Q: The target is a Lactobacillus protein containing a putative pyridoxamine 5'-phosphate oxidase domain, and the binder is a 70-residue minibinder.

Target sequence: MRFLNDDSTNNDFLDFVTDDIHNAVVSTVDKYDHPYAQVCDMLYHTDGKLYLMTKEGNELFNCIKRAPELVITASKGDGTMGSVGIALKGKAYIVDHKYQSEIFATNPYLNQIYASHLEEAKEYMHTIEVQLESGSIYDIRLNPIYQRKFQF

Starting binder: GVELTDEEIERLANAFLDSRGPEGDLSAISFLNFLYQFVLGPDDEISPELQARLVRILEEQKAKFLAAHS

Predicted complex (target, then binder):
């Protein structure tokens, strides 16, 4: 995993989020305004926006269709001094198949999942666009611990 | 009932390992989350027989994956 510093841009941070962290807990609200959380892959970013993917009709899809508030958190490493954490806050929107070609191109394992059913799968898989508001990193691999906030 | 052949499970396990990388969370729980994210519906149930096959094949592919990235 790469290191970030005070010279890192928002784009550098999002490269770290999609490429080095990649897998995170996404938290939103359900139709009863109760917390809902699930693990998701952070697949792509451009123009300060982050992109995930969900299947039409899944609980995450239904939650986002109803309300856009979304937080994302992850930690990666050995669980101790070899670890780094991130947090993201923003608003999420279902945007049909926006950037689907780029998502599959940058995440080749998606092609393996669907194999011969790839074109059928692409119809019911929807892109989630996260319009980010803020992000943070807590890097315990560094001494002193590196902390930074990003604004979008 | 969820039906997956051993060949399909092997393919899915390799996609999962690729998605996480050698330093990622390669646990059986993480693999189940991956399957519910990309493959299974929310109401799909995994039989004890299928669960045993998922775990066995994941461990076999994980060993090969980690050896190839050492």
């Amino acid at each position: 995993m790469r290191f970030l510093n005070d010279d890192s841009t928002n784009n550098d941070f999002l490269d770290f989020v999609t490429d080095d962290i990649h897998n995170a807990v996404v938290s939103t609200v359900d139709k009863y305004d109760h917390p809902y959380a699930q693990v998701c892959d952070m697949l792509y970013h451009t123009d300060g926006k982050l992109y995930l993917m969900t299947k039409e009709g899944n609980e995450l899809f239904n939650c986002i269709k109803r309300a856009p508030e979304l937080v994302i958190t992850a930690s990666k490493g050995d669980g101790t001094m070899g670890s780094v954490g991130i947090a993201l806050k923003g608003k999420a929107y279902i945007v049909d198949h926006k950037y689907q070609s780029e998502i599959f191109a940058t995440n080749p394992y998606l092609n393996q999942i669907y194999a011969s059913h790839l074109e059928e799968a692409k119809e019911y898989m929807h892109t989630i666009e996260v319009q980010l508001e803020s992000g943070s990193i807590y890097d315990i691999r560094l001494n002193p611990i590196y902390q930074r906030k990003f604004q979008f | 009932g969820v039906e997956l052949t051993d060949e399909e499970i092997e393919r899915l396990a390799n996609a999962f390992l690729d998605s996480r990388g050698p330093e990622g969370d390669l646990s059986a729980i993480s693999f189940l989350n991956f399957l519910y994210q990309f493959v299974l519906g929310p109401d799909d149930e995994i039989s004890p027989e299928l669960q045993a096959r998922l775990v066995r094949i994941l461990e076999e592919q994980k060993a090969k994956f980690l050896a190839a990235h050492s």

What does the site look like?

A: It combines a helical patch around target Tyr109 and Ile113, strands carrying Val39, Asp41 and Met53, and a loop around Asn58. The binder's first helix lies mainly along the helical patch, while its second also reaches the strands. All structures and changes in binding here are predictions, not measurements.

Q: Call the best design so far the template. Should A15I+S19R+R20T+Q37I bind worse than our starting template?

A: Yes, it is predicted to bind far worse. Binder Arg19 takes over the salt bridge to target Asp41 from Arg20, and Ile15 adds contact with target Ile113. However, Ile37 rests on target Val39 where Gln37 met Cys40, and binder Arg11 and Leu12 lose their packing. No single change can be blamed.

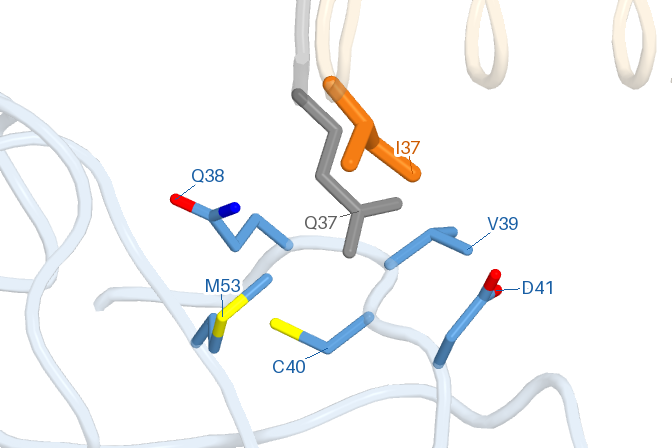
Q37I beside target Val39, Cys40 and Asp41, with the old side chain gray, the new one orange and target residues blue. Only one of the repeated predictions is pictured each time, with dashes for its possible hydrogen bonds; the description keeps to bonds found in a majority of the models.

Q: Does Y36R reduce modelled affinity?

A: No, predicted affinity rises greatly, and this becomes the template. In the second helix, Tyr36 only grazes target Asn58, whereas Arg36 lies against target Gln38. The backbone of binder Gln37 gains a hydrogen bond to target Thr54, though Arg20 leaves target Asn23. A flexible, polar side chain may suit these polar surroundings better than a ring.

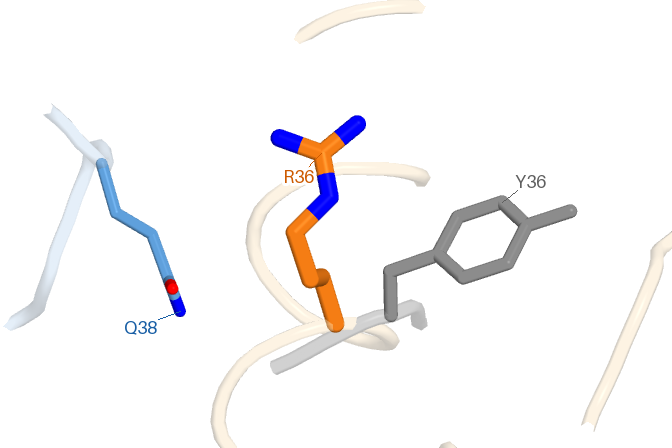
Y36R with target Gln38.

Q: Is G41Q expected to bind less well than the new template?

A: Yes, weaker binding is predicted. Either residue, in the loop after the second helix, only brushes target Lys55. Binder Glu8 and Arg11 gain hydrogen bonds, but Gln37 loses its bond to target Thr54. Perhaps the loop benefits from glycine's backbone freedom.

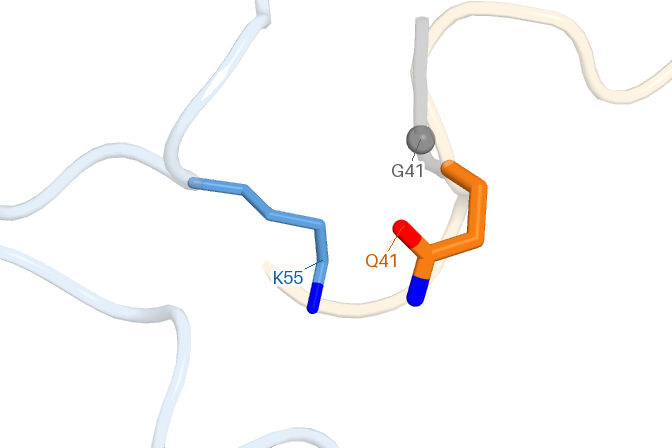
G41Q with target Lys55.

Q: Is binding lower or higher after N14H+R20I+F38V+P42L?

A: Much lower, by prediction. In the template, Arg20 pairs with target Asp41, Phe38 nestles against target Leu43, Leu110 and Ile113, and Pro42 meets target Gly57, while Asn14 is peripheral. The variant cannot be placed reliably, so its contacts are unknown, but losing the charge and the large ring could both matter.

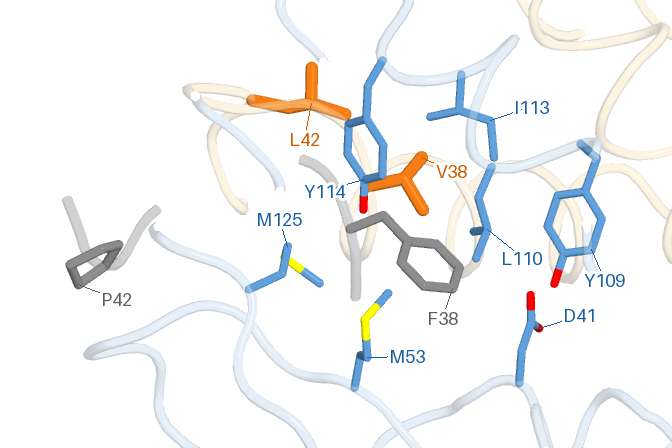
F38V+P42L with target residues including Asp41, Leu110 and Ile113.

Q: Does R36F do anything to binding at all?

A: Yes, it sharply weakens predicted binding. Like the original tyrosine, Phe36 only skims target Asn58. The packing on target Gln38 disappears, as does the bond from binder Gln37 to target Thr54. That supports the inference that an aromatic ring is a poor fit here.

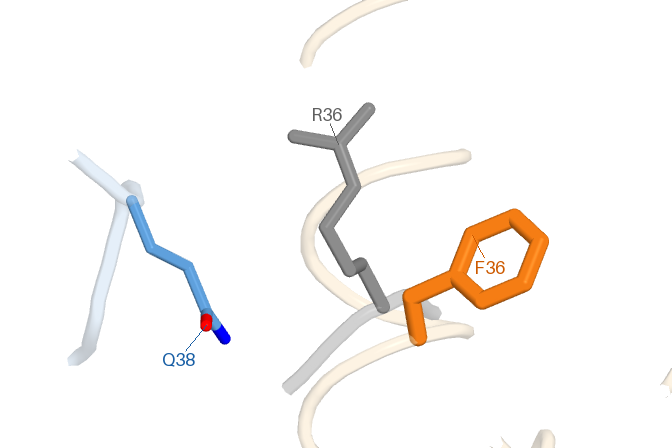
R36F with target Gln38.

Q: Where does L40I belong: stronger binder, weaker binder or no change?

A: Weaker binder, as modelled. Loop residue Leu40 hardly reaches target Lys55 and Asn58, and Ile40 makes no lasting contact. Binder Arg36 leaves target Gln38, and Pro42 shifts from target Gly57 to Asn58. Branching next to the backbone may disturb the neighbouring residues.

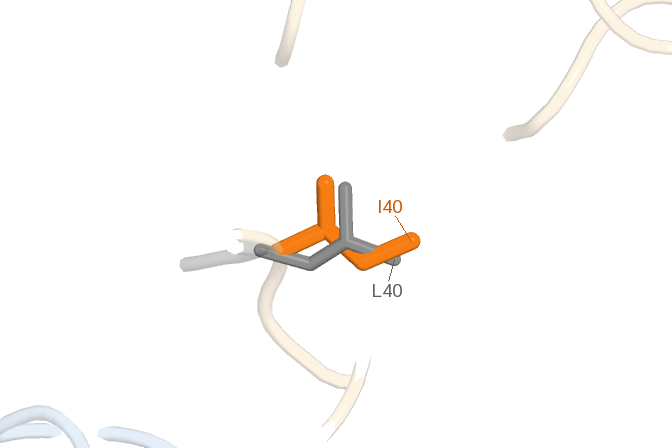
L40I, with no target residue near enough to draw.

Q: Should Q37R bind worse than the template?

A: Yes, far worse in the prediction. From the second helix, Gln37 fits against target Cys40 and Asp41 and hydrogen-bonds to the backbones of Asp41 and Met53. Arg37 trades all this, and the bond to Thr54, for contact with target Val39. Glutamine's amide both donates and accepts hydrogen bonds, which probably suits these strands better than a longer, charged donor.

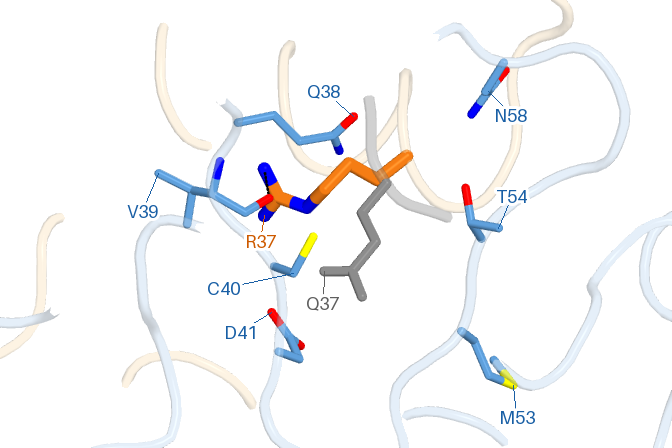
Q37R with target residues including Val39, Cys40, Asp41 and Met53.

Q: Does R11V+N14T+R20Y+F38I reduce predicted affinity?

A: Yes, computed affinity falls steeply. The changes remove binder Arg11, which bonds to the backbone of target Gln112, along with the Arg20 salt bridge and the Phe38 ring. No dependable bound arrangement emerges, and the individual effects cannot be separated.

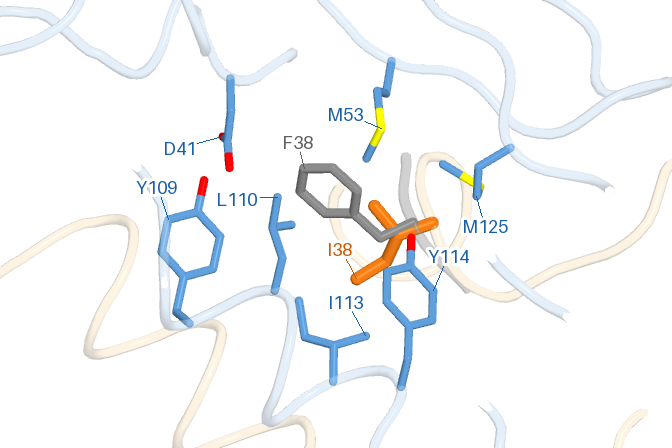
F38I with target residues including Met53, Leu110 and Ile113.

Q: Is N14D+D18Q+L32I+N33H expected to bind less well than the template?

A: No, comparable binding is predicted, so the template stays. Binder positions 14 and 18 remain at the fringe near target Gln112, position 32 makes no steady contact, and His33 rests on target Val39 as Asn33 does. These positions appear fairly tolerant.

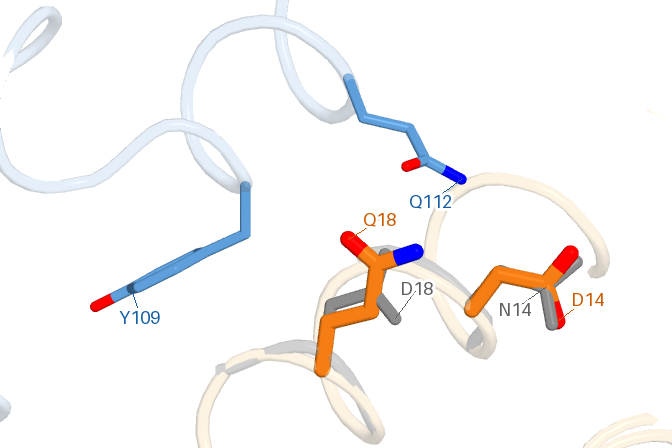
N14D+D18Q with target Tyr109 and Gln112.

Q: Is binding lower or higher after D18A+I29E+L32R+N33D?

A: Higher, by prediction, and these changes join Y36R in the template. Binder Ala18 only grazes target Tyr109, Glu29 and Arg32 make no consistent contact, and Asp33 keeps the packing on target Val39. Binder Arg20 regains target Asn23, but the contacts do not clearly explain the gain or single out a change.

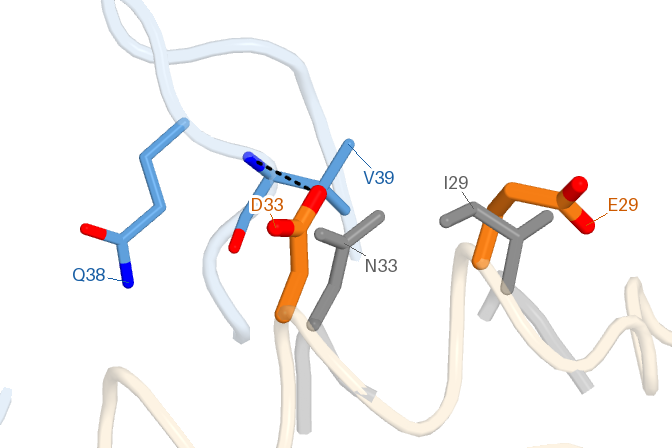
I29E+N33D with target Gln38 and Val39.

Q: Does R11Y do anything to binding?

A: Yes, it is expected to weaken it. In the first helix, Arg11 hydrogen-bonds to the backbones of target Gln112 and Ile113 and lies against Gln112 and Ala115. Tyr11 scarcely reaches Gln112. Arginine's reach and multiple donors probably suit those backbone carbonyls better.

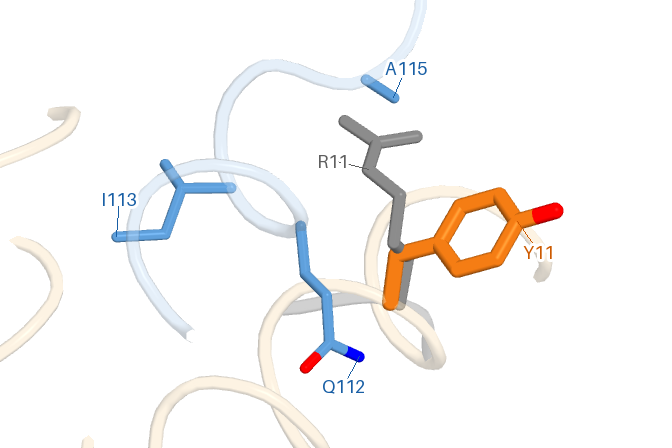
R11Y with target Gln112, Ile113 and Ala115.

Q: How would you sort F38Y: stronger, weaker or unchanged?

A: Much weaker, as computed. In the second helix, Phe38 sits among target Asp41, Leu43, Met53, Leu110 and Ile113. Tyr38 adds a hydrogen bond to Asp41 and touches Met125 but loses Leu43, while binder Gln37 stops packing against target Asp41. Fitting a hydroxyl into this largely hydrophobic pocket may cost more than the new bond returns.

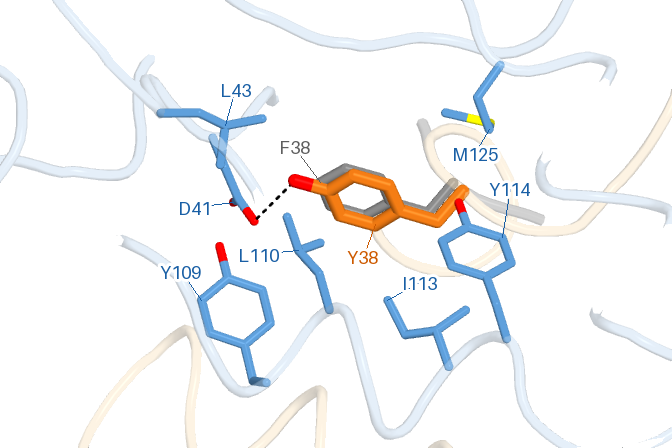
F38Y with target residues including Asp41, Leu43, Ile113 and Met125.

Q: Should A15M+F38I+L40N+P42E bind worse than the template?

A: Yes, it is predicted to be far worse. The template's small Ala15 sits against target Gln112 and Ile113, Phe38 fills the pocket, and Pro42 meets target Gly57. The variant's placement is uncertain. Losing the ring is a plausible cause, but crowding at position 15 or the altered loop could contribute.

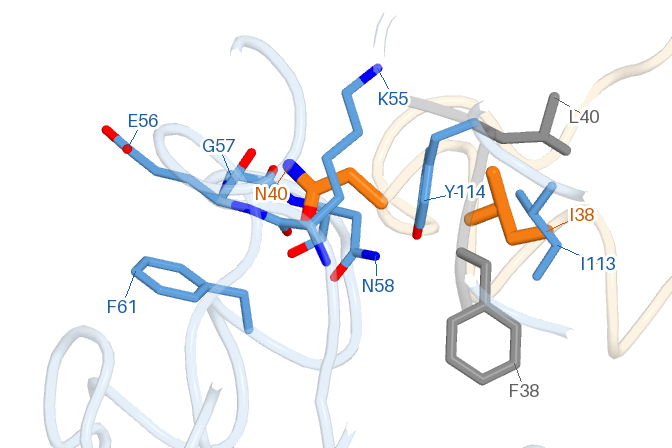
F38I+L40N laid onto the template's pose, with target residues including Lys55, Asn58 and Ile113.

Q: Does L40E reduce predicted affinity?

A: No, modelled affinity seems steady, and the template is kept. Where Leu40 makes only glancing contact, the Glu40 backbone bonds to target Asn58. Binder Arg36 and Gln37 lose their backbone bonds to target Asn58 and Thr54, so gains and losses may cancel. This position apparently need not be hydrophobic.

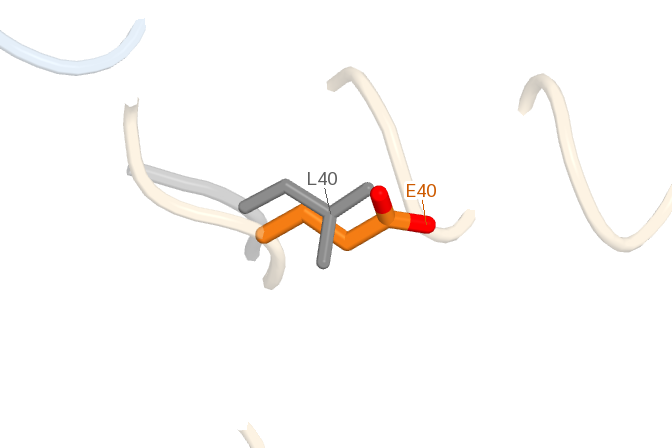
L40E, with no target residue close enough to show.

Q: Is D33Y+R36Q+Q37K+V39K expected to bind less well?

A: Yes, much weaker binding is predicted. Lys37 forms a salt bridge with target Asp41 but gives up glutamine's hydrogen-bond network. Binder positions 33, 36 and 39 lose their hold on target Val39, Asn58 and Lys55, respectively. A new charge pair seems unable to compensate for loosening so much of the second helix.

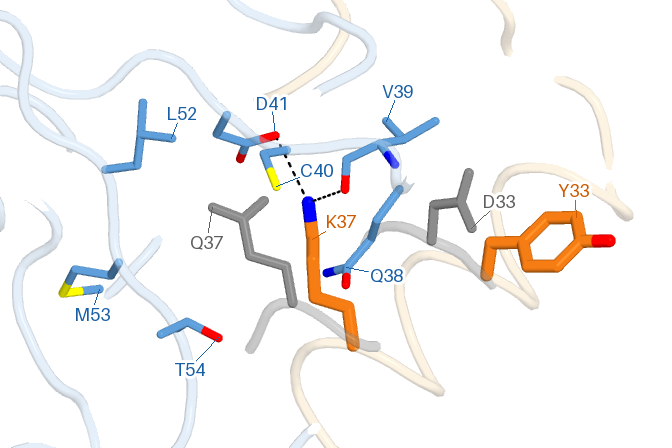
D33Y+Q37K with target residues including Val39, Asp41 and Met53.

Q: Is binding lower or higher after L12W?

A: Neither; it is predicted to be essentially the same, so Leu12 stays. Both side chains reach from the first helix to target Ile113. Tryptophan adds a hydrogen bond to that residue's backbone, while binder Ala15 loses contact with it. There seems to be room for bulk, without a net benefit.

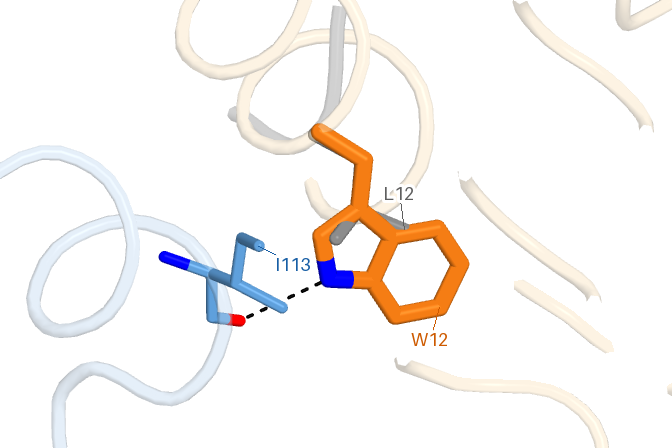
L12W with target Ile113.

Q: Does S19M affect binding at all?

A: Yes, it greatly weakens computed binding. Ser19, in the first helix, touches target Tyr109, and Met19 extends to target His22 and Asp41 as well. The added contacts do not explain the loss, though a long nonpolar chain may be unwelcome beside the charged Asp41.

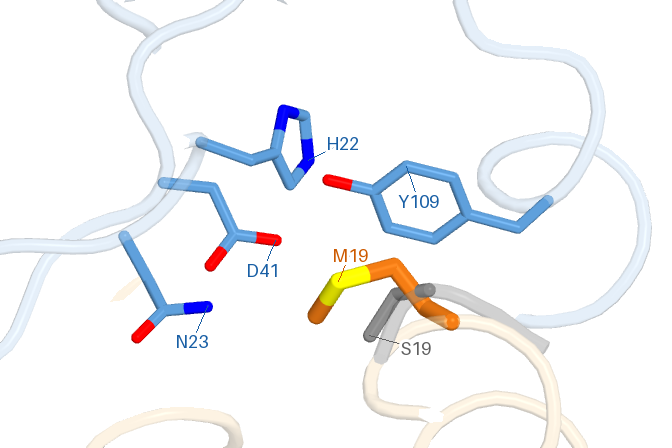
S19M with target His22, Asn23, Asp41 and Tyr109.

Q: Which bin takes Q37E+F38D+V39R+G41W: stronger, weaker or no change?

A: Weaker, by a wide predicted margin. No trustworthy pose is available to compare with the template, where Gln37 and Phe38 both lie against target Asp41 and binder Val39 bonds to target Lys55. Acids at 37 and 38 could repel Asp41, and aspartate is ill suited to a hydrophobic pocket, but the other changes may also count.

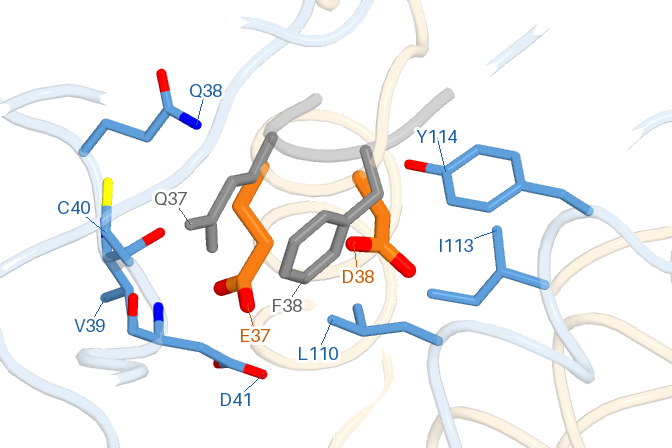
Q37E+F38D with target residues including Cys40, Asp41, Leu110 and Ile113.

Q: Should P42H bind worse than the template?

A: Yes, it is expected to bind worse. Loop residue Pro42 rests on target Gly57, whereas His42 moves to target Asn58 and hydrogen-bonds to Glu59. Binder Arg11 and Ala15 lose their contacts with target Ile113. Proline's rigidity may help keep the binder seated.

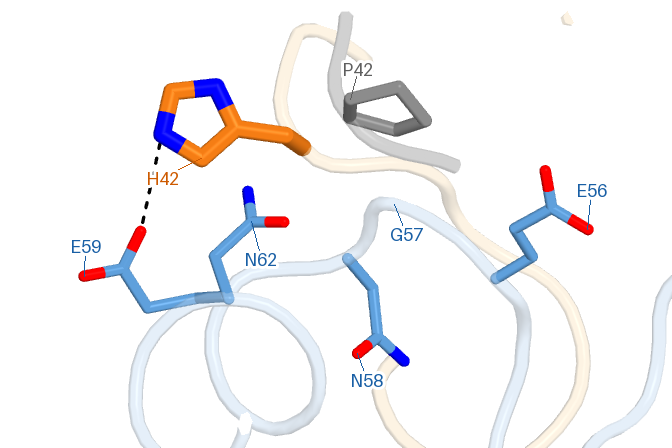
P42H with target residues including Gly57, Asn58 and Glu59.

Q: Which design comes out best overall?

A: The one carrying D18A+I29E+L32R+N33D+Y36R. It is predicted to bind far better than the start, and its interface is modelled with confidence.

Final binder: GVELTDEEIERLANAFLASRGPEGDLSAESFRDFLRQFVLGPDDEISPELQARLVRILEEQKAKFLAAHS

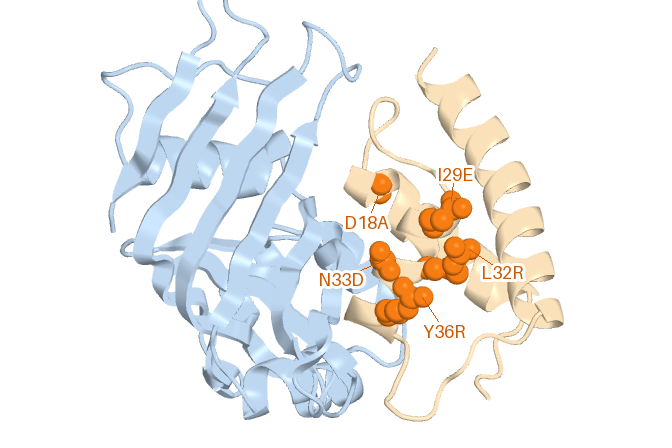
The whole final complex, with the target pale blue, the binder pale orange and side chains that differ from the start as orange spheres.

Q: What does this target want from a binder?

A: The predictions favor a second helix with phenylalanine at 38, in the pocket lined by target Leu43, Met53, Leu110 and Ile113, and glutamine at 37, bonding to the target's strand backbone. At 36 they prefer arginine to tyrosine or phenylalanine. The binder's own backbone from 36 to 39 adds hydrogen bonds to target Asn58, Thr54, Tyr114 and Lys55.

On the first helix, they favor arginine at 11 for the target's backbone carbonyls and a small serine at 19. The best design also keeps Ala15 and the Arg20 salt bridge to target Asp41, though neither is changed alone. In the binder's loop, glycine at 41 and proline at 42 are preferred, while positions 12, 14, 18, 29, 32 and 33 in the helices allow some variety.

The predictions argue against a hydroxyl on the ring at 38, arginine at 37, tyrosine at 11, methionine at 19 and isoleucine at 40. An added hydrogen bond or salt bridge is no guarantee of better predicted binding, especially when existing contacts are lost in exchange.